The target is the helix-turn-helix domain protein from Salinibacter ruber, a member of a fold family best known for binding DNA. Its sequence, which may be one domain of a longer protein, is: MITGPLVPGLLTFLPSPTETMNTDITESSGNVFRDLGFDGGEAESLRVRARLMAPLERFLRKQGITQAEAADGLDTTQARISALMNGKIQAFSIDALINMLDRAGLEVDVNVRPKNT

The binder is a nanobody (VHH), and its starting sequence is: EVQLVESGGGLVQPGGSLRLSCAASGVTGSIQKMGWFRQAPGKGREFVATHEKGLNGGRTNYADSVKGRFTISRDNAGNSVYLQMNSLRAEDTAVYYCLFSVRRSPNTVERVDYWGQGTQVTVSS

Predicted complex (target, then binder):
């Protein structure tokens, strides 16, 4: 979804814990991770991480740089960049993603509101 | 093998300016941070300014005591770092040290810090 059907190349979003995402994403208005059986707190964390990862991945693809160059600029390893580009959401904490976004020059805005009943 | 050479220190009157330079040679790997620290007599070494690498121009940080008076910069090759010090005050008197923090391998996040020998800055009338 967020990392899946986007330009250019790979538009895949594959959540865990089963390492399998149901490809029947039928326009759920909710959290796909909750639909896959993660509990509420974990599902929300995964949703937030996915939303942070998608723009970072798109930014890196636009740079036209190698994974080695991206690792150098984001102060991380090539293995971590590969995990990012392959949508390995559970490999990253929110803190790590915010730090990487900062080094990429991307600003994060956060909105919190009551849940719908 | 890695050599950091500071220059540009000296004696200057209050309100004056100095420009410090630090050139690195023999560095293998990626320089992730460059910076300046200082040590006044009888005190510990204190942070002055840093520049950290990033994909969108990087990031500078300054100690509150020098904001607006000091400017850190680097050359395009990334092997030299500079500190433009304006509006100098007596409390800026110290030995100034440059720092390069280097990641020596693309396979690790570990850093090696290299320090220069120091250059004396004295602000006195």
């Amino acid at each position: 979804m967020i990392t899946g059907p986007l330009v250019p190349g790979l538009l895949t979003f594959l959540p865990s814990p089963t390492e399998t995402m149901n490809t029947d994403i039928t326009e759920s208005s909710g959290n796909v991770f909750r639909d896959l059986g993660f509990d509420g707190g974990e599902a929300e964390s995964l949703r937030v991480r996915a939303r942070l990862m998608a723009p970072l991945e798109r930014f890196l693809r636009k740079q036209g740089i190698t994974q080695a160059e991206a690792a150098d600029g984001l102060d991380t390893t090539q293995a971590r960049i590969s995990a990012l580009m392959n949508g390995k959401i559970q490999a990253f904490s929110i803190d790590a993603l915010i730090n990487m976004l900062d080094r990429a020059g991307l600003e994060v805005d956060v909105n919190v509101r009551p849940k719908n009943t | 093998e890695v050599q950091l050479v500071e220059s540009g220190g000296g004696l200057v009157q209050p309100g004056g300016s100095l420009r410090l330079s630090c050139a690195a040679s023999g560095v293998t790997g990626s320089i992730q941070k460059m910076g300046w620290f200082r040590q006044a007599p009888g005190k510990g070494r204190e942070f002055v300014a840093t520049h950290e690498k990033g994909l969108n121009g990087g990031r500078t940080n300054y100690a509150d005591s020098v904001k607006g008076r000091f400017t850190i910069s680097r050359d395009n090759a990334g092997n030299s770092v500079y500190l433009q010090m304006n509006s100098l005050r007596a409390e800026d008197t110290a030995v100034y040290y440059c720092l390069f923090s280097v990641r020596r391998s693309p396979n690790t996040v570990e850093r090696v810090d290299y320090w220069g020998q120091g250059t004396q800055v004295t602000v006195s009338s």

Residues are numbered sequentially along each chain shown, so nanobody numbers may differ from the usual antibody schemes. No measured affinities stand behind the outcomes on this page; they are computed, as are the structures.

The site on the target combines a greasy patch (Phe59, Leu60, Ile65, Leu74) with a polar rim. Asp72, Asp75 and Asp102 carry negative charge, and Arg103 carries positive charge. Both chains have an Arg103, so each mention says which is meant. In the starting model, CDR2 of the binder covers much of the site: Leu55 packs on the greasy patch, Lys53 pairs with target Asp72, Glu52 with target Arg103, and Arg59 with target Asp102. CDR1 reaches Asp72 and Asp75, while CDR3 lies along Ala71 to Thr76. Each step below is compared with the baseline, meaning the best design so far.

The first step is Val109→Thr in CDR3. Val109 packs on target Thr76. Binding by the Val109→Thr variant is predicted to resemble that of the baseline, which stays as it is. Thr109 makes only light contact with Asp75 and Thr76. Valine and threonine are similar in size, which may be why the swap costs little.

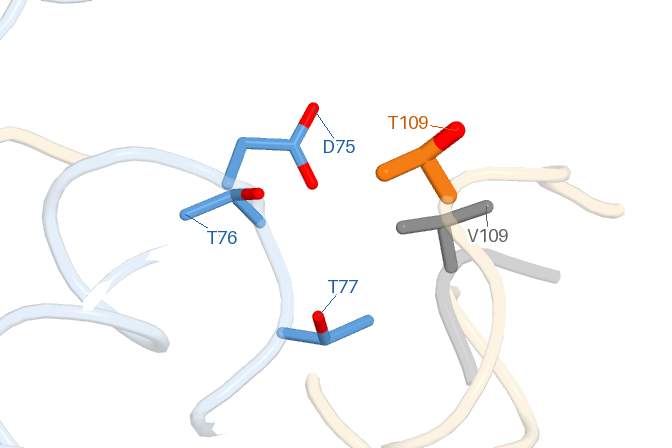
Close-up of Val109→Thr near target Asp75, Thr76 and Thr77, with the old side chain in gray, the new one in orange and the target's residues in blue. The close-ups each come from a single predicted structure, whose polar contacts are dashed; only those that persist from model to model count as bonds in the text.

The next step joins three CDR2 changes: Lys53→Ser + Asn56→Val + Arg59→Met. Lys53 packs on and forms a salt bridge with target Asp72, and its backbone hydrogen-bonds to target Arg103. Asn56 packs on Gly105, and Arg59 forms a salt bridge with Asp102. Relative to the baseline, the triple change is predicted to make the binder a poorer one for this target, so it is not kept. The variant's placement is too uncertain for new contacts to be read. Two positive charges facing aspartates disappear together, a likely cost, but the three changes cannot be separated.

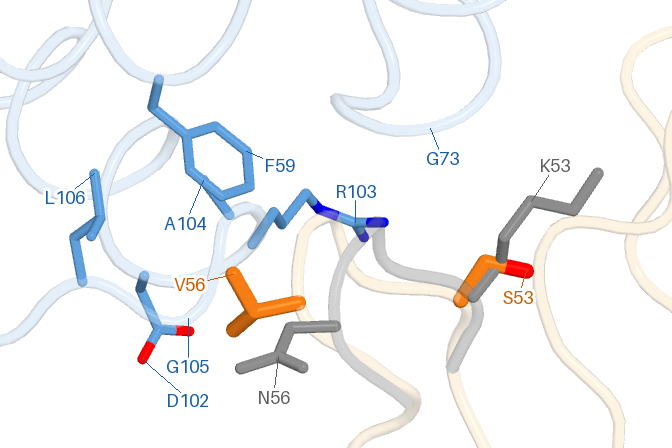
Close-up of Asn56→Val and Lys53→Ser, laid onto the earlier design's pose, near target Gly73, Arg103, Ala104 and Gly105.

Lys53→Glu then tests position 53 alone, with the same Asp72 and Arg103 contacts at stake. Under this variant, interaction with the target is predicted to be disfavoured, and the baseline is unchanged. Again the model offers no reliable pose. The simplest inference is charge: glutamate puts a negative group where lysine met the negative Asp72.

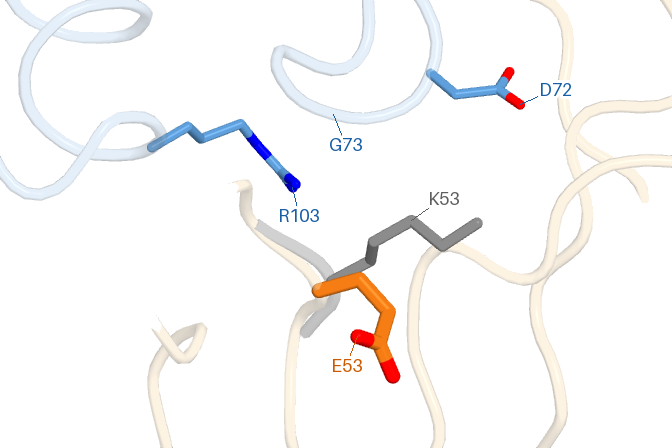
Close-up of Lys53→Glu near target Asp72, Gly73 and Arg103.

The following step is Arg111→Lys in CDR3, where Arg111 forms a salt bridge with target Asp75. Annotation: Arg111→Lys, probably a better binder, as predicted. The change is carried forward. Lys111 forms the same salt bridge, so the listed contacts do not explain the gain.

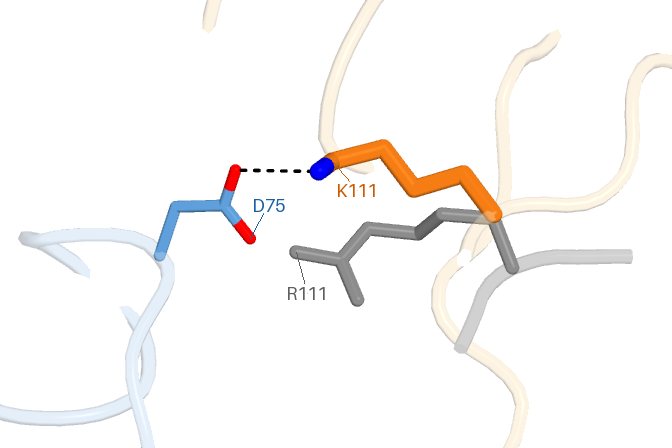
Close-up of Arg111→Lys beside target Asp75.

Now Lys53→Arg + Asn56→Ile + Lys111→Arg are tried together, the last restoring the original arginine. Lys53 still holds Asp72 and also packs on Gly73, Asn56 lightly meets target Arg103, Ala104 and Gly105, and Lys111 pairs with Asp75. Binding by this variant is predicted to trail that of the baseline, which stays. No dependable pose comes with it. Arginine keeps the positive charge at both 53 and 111, so lost charge cannot be the reason, and the contacts do not show which change is to blame.

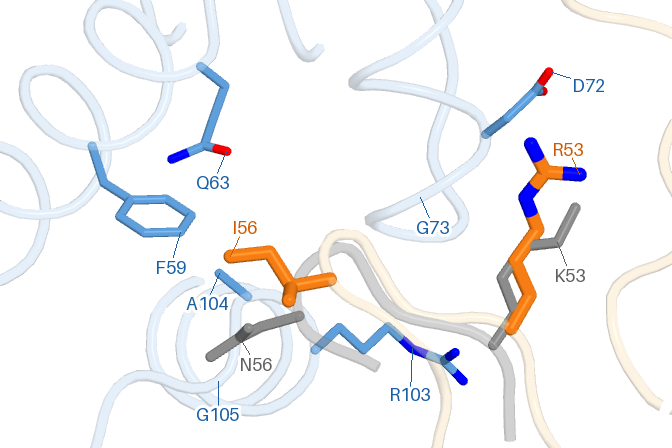
Close-up of Lys53→Arg and Asn56→Ile near target Asp72, Gly73, Arg103, Ala104 and Gly105.

Position 53 comes up once more with Lys53→Pro, against the same contacts to Asp72, Gly73 and target Arg103. Relative to the baseline, it is predicted to make a poorer binder and is dropped. The new pose is not clear enough to interpret. Proline has no charge, so it cannot replace the salt bridge to Asp72, which plausibly accounts for at least part of the loss.

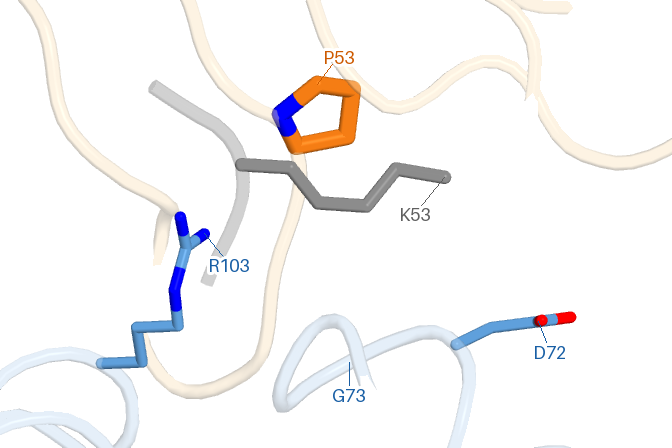
Close-up of Lys53→Pro near target Asp72, Gly73 and Arg103.

Pro106→Thr moves to CDR3, where Pro106 has only slight contact with target Thr77. Under this variant, interaction with the target is predicted to be essentially unaffected, and the baseline stays. Thr106 lightly meets Thr77 and Gln78. With so little contact before or after, a small effect is unsurprising.

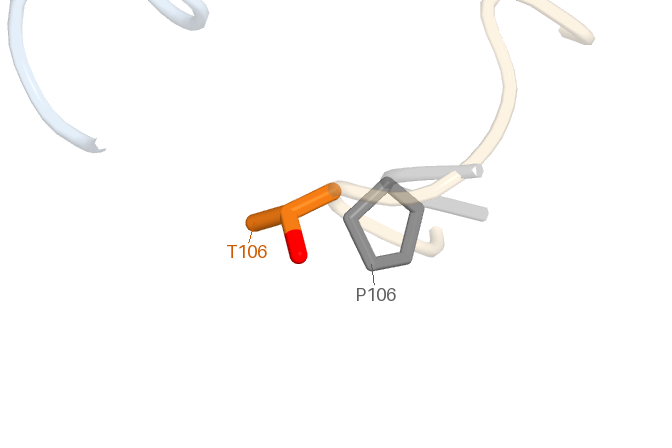
Close-up of Pro106→Thr, with no target residue close enough to be drawn.

The next step is Glu52→Asp + Leu55→Ile + Asn107→Tyr. Glu52 now makes only loose contact with target Arg103, and Asn107 only grazes Thr77. Leu55 packs on Phe59, Ile65, Gly73 and Leu74, and its backbone pairs with that of target Arg103. Annotation: Glu52→Asp + Leu55→Ile + Asn107→Tyr, probably a neutral change by prediction. It is not carried forward. Ile55 keeps the backbone pairing and most of the packing, exchanging Ile65 for Gln63, while Asp52 and Tyr107 touch what their predecessors touched. Isoleucine is as greasy as leucine, which fits the small effect.

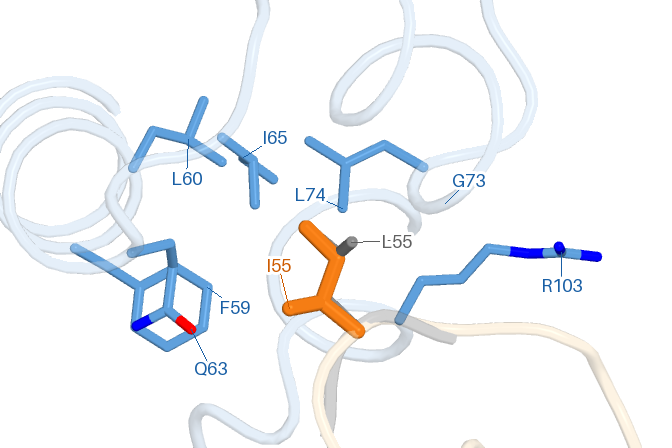
Close-up of Leu55→Ile near target Phe59, Gln63, Ile65, Gly73 and Leu74.

Leu55→Phe is tried alone at the same greasy contact. Binding by this variant is predicted to resemble that of the baseline, which remains. Phe55 keeps every listed Leu55 contact and adds packing on Ala104. The patch seems to accept a larger nonpolar side chain without rewarding it.

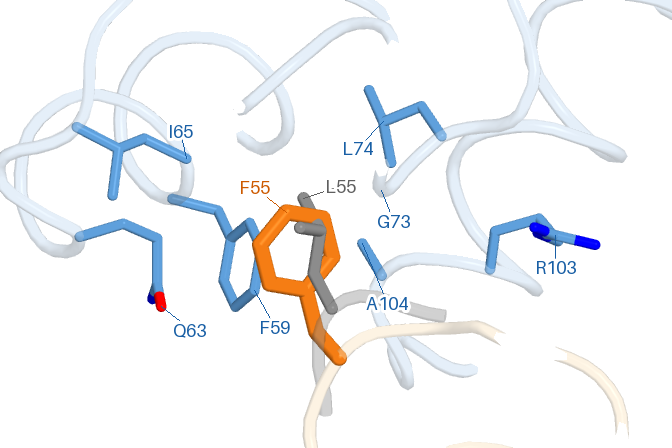
Close-up of Leu55→Phe near target Phe59, Ile65, Gly73, Leu74 and Ala104.

Ser30→Thr + Leu55→Met + Arg59→Ser spans CDR1 and CDR2. Ser30 hydrogen-bonds to target Asp72, Leu55 fills the greasy patch, and Arg59 forms its salt bridge with Asp102. Relative to the baseline, the trio is predicted to make a poorer binder and is set aside. The resulting pose cannot be trusted in detail. Serine has no charge to offer Asp102, a plausible contributor, though the other two changes may matter as well.

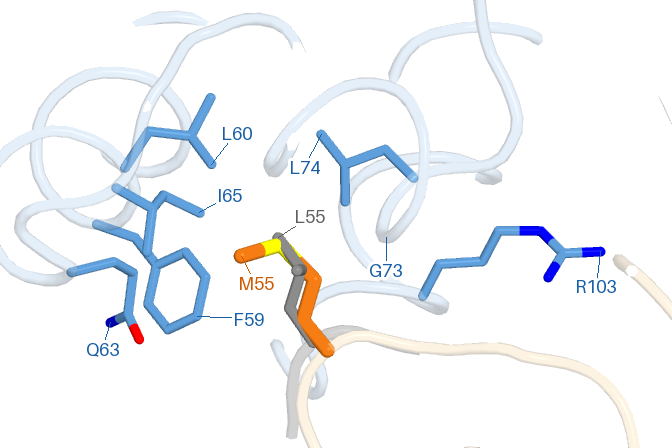
Close-up of Leu55→Met near target Phe59, Ile65, Gly73 and Leu74.

Another step combines Gln32→Lys + Gly54→Phe + Val109→Thr. The Gln32 side chain hydrogen-bonds to the backbone of Asp72 and to target Arg103, and packs on Asp75. Gly54 has slight contact with Gly73 and target Arg103, and Val109 packs on Thr76. Under this variant, interaction with the target is predicted to be strongly favoured, a large gain, and all three changes join the baseline. Lys32 keeps the bond to the Asp72 backbone and adds a salt bridge with the Asp72 side chain. Phe54 packs on Asp75 and target Arg103, while Thr109 still packs on Thr76. Lys53 gives up its packing on Asp72 and its backbone bond to target Arg103. The new charge pair and the large aromatic ring probably help, but their shares are not separated. Val109→Thr looked neutral alone, in the earlier background.

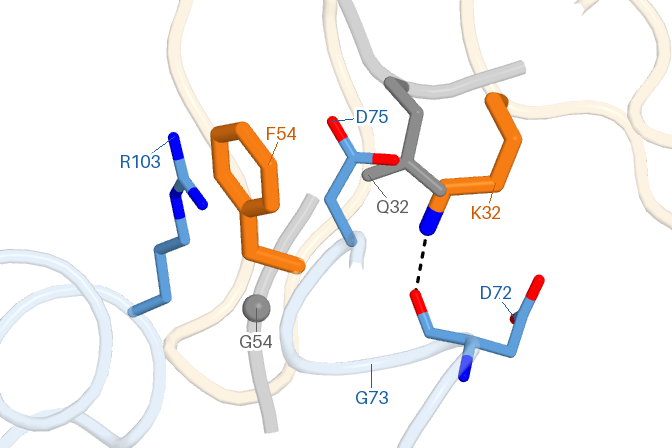
Close-up of Gln32→Lys and Gly54→Phe near target Asp72, Gly73, Asp75 and Arg103.

Asn56→Val follows, this time alone. The Asn56 side chain hydrogen-bonds to the backbone of target Asp102, and the residue packs on and pairs backbone to backbone with target Arg103. Annotation: Asn56→Val, probably a better binder, as predicted. It is carried forward. Val56 gives up the side-chain bond, keeps the backbone pairing and packs on Ala104 and Gly105. A nonpolar side chain plausibly suits these small, uncharged neighbours.

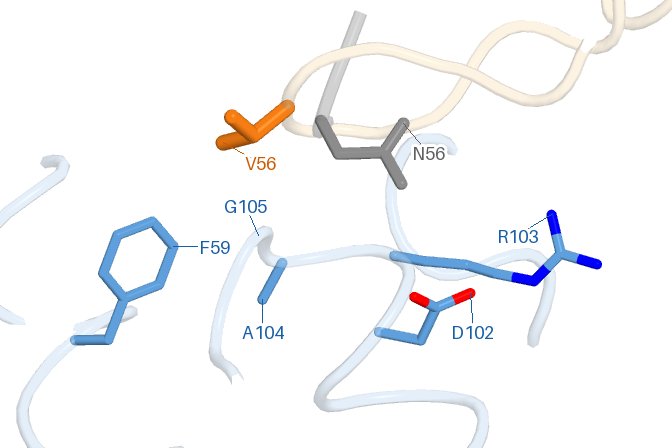
Close-up of Asn56→Val near target Asp102, Arg103, Ala104 and Gly105.

Next come Phe54→Gln + Arg103→Asn + Thr109→Lys, all on the binder. Phe54 packs on target Arg103, the binder's Arg103 side chain hydrogen-bonds to the backbones of Ala71 and Thr76, and Thr109 packs on Thr76. Binding by this variant is predicted to trail that of the baseline by a wide margin, so nothing is kept. The model settles on no convincing pose. Losing the aromatic ring at 54 may contribute, but this step cannot isolate it.

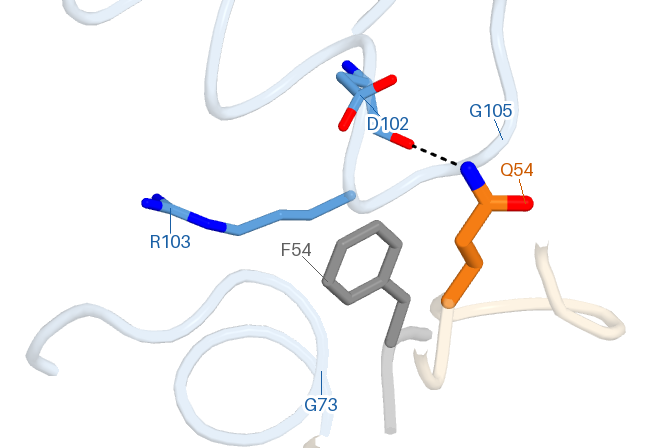
Close-up of Phe54→Gln near target Gly73, Asp102, Arg103 and Gly105.

Phe54→Thr does isolate position 54, where Phe54 packs on target Arg103. Relative to the baseline, it is predicted to make a far poorer binder, and the phenylalanine stays. Thr54 still packs on target Arg103. Elsewhere, Lys53 regains its salt bridge with Asp72, but Val56 loses its backbone pairing with target Arg103 and Pro106 its packing on Ala68. Threonine is smaller and has no ring, so it probably covers Arg103 less well.

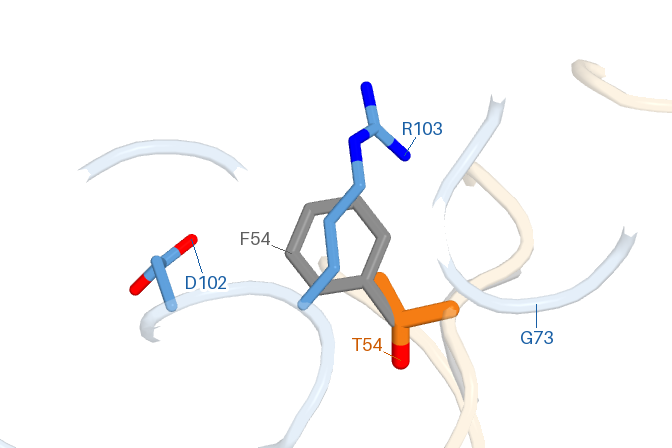
Close-up of Phe54→Thr near target Gly73, Asp102 and Arg103.

Leu55→Ile + Pro106→Leu + Asn107→Phe is the following step. Leu55 packs on Ile65, Gly73 and Leu74 and pairs through its backbone with Gly73 and target Arg103. Pro106 now packs on Ala68 and pairs backbone to backbone with Gln78, and Asn107 skims Thr77 and Gln78. Under this variant, interaction with the target is predicted to be strongly disfavoured, and the baseline holds. Ile55 still packs on the patch but loses both backbone pairings, and Leu106 keeps Ala68 but loses Gln78. Phe107 gains nothing beyond light contact with Thr77. The lost backbone bonds may explain the drop, though not which change causes it.

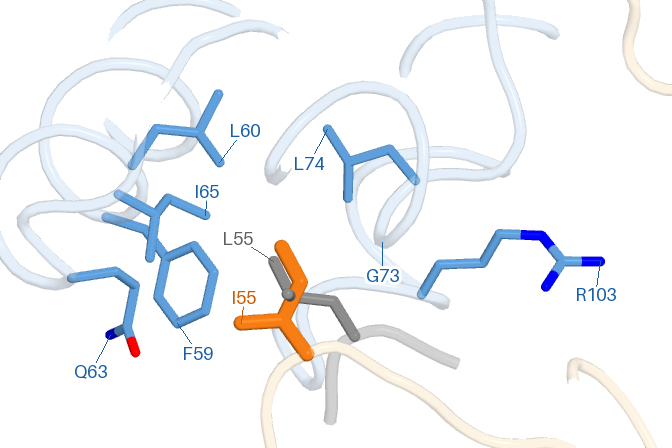
Close-up of Leu55→Ile near target Phe59, Gln63, Ile65, Gly73, Leu74 and Arg103.

Phe54→Tyr + Leu55→Ser + Pro106→Lys touches three contacts already described: Phe54 on target Arg103, Leu55 on the greasy patch, and Pro106 on Ala68 and Gln78. Annotation: Phe54→Tyr + Leu55→Ser + Pro106→Lys, probably a much worse binder by prediction. The baseline is retained. No new contacts can be read with confidence. Serine is small and polar, a poor match for Ile65 and Leu74, so it is a likely contributor, but tyrosine and lysine are not cleared.

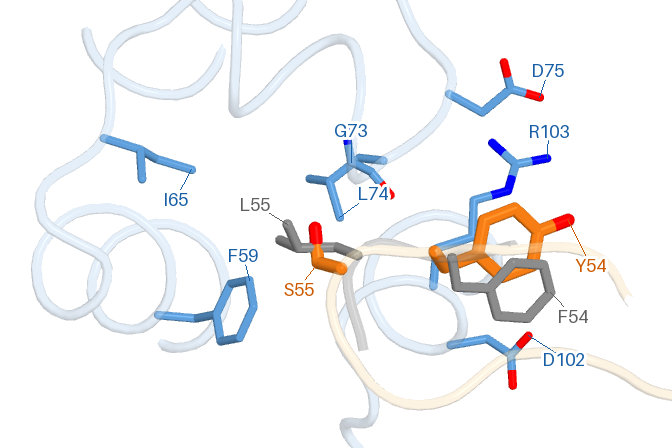
Close-up of Leu55→Ser and Phe54→Tyr near target Ile65, Gly73, Leu74, Asp75 and Arg103.

The overall best design therefore carries Gln32→Lys, Gly54→Phe, Asn56→Val, Val109→Thr and Arg111→Lys. It is predicted to bind far better than the start, with moderate confidence in its modelled interface. Its sequence is: EVQLVESGGGLVQPGGSLRLSCAASGVTGSIKKMGWFRQAPGKGREFVATHEKFLVGGRTNYADSVKGRFTISRDNAGNSVYLQMNSLRAEDTAVYYCLFSVRRSPNTTEKVDYWGQGTQVTVSS

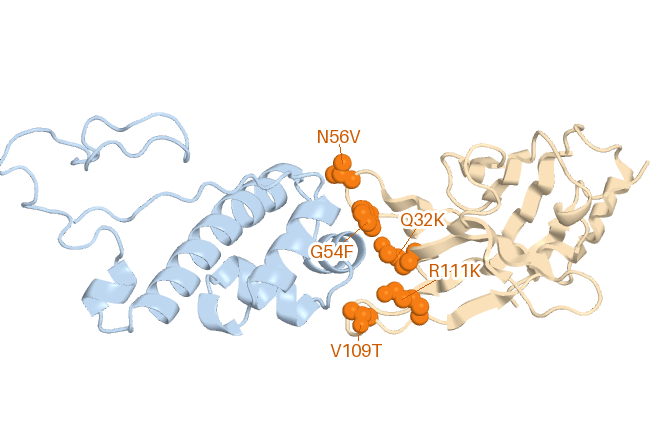
The whole final complex, with the target in pale blue, the binder in pale orange and the side chains that differ from the start as orange spheres.

For this target, the predictions favour a binder that answers the acidic rim with positive charge and the greasy patch with nonpolar side chains. Lysine at 32 faces Asp72 and lysine at 111 faces Asp75; arginine at 59 faces Asp102, and both variants without it fare worse, though always alongside other changes. Position 54 favours phenylalanine against target Arg103: threonine alone is much worse, while glutamine and tyrosine fail only in company. Position 55 wants a nonpolar residue. Phenylalanine is tolerated, isoleucine depends on its companions, and serine is best avoided. Valine at 56 suits Ala104 and Gly105 in the later background. Lysine at 53 is the safe choice, since glutamate and proline each do worse alone, although its contacts fade in the final model. Position 109 accepts valine or threonine. Proline at 106 matters little early on, but once it packs on Ala68 and pairs with Gln78, the predictions favour leaving it alone.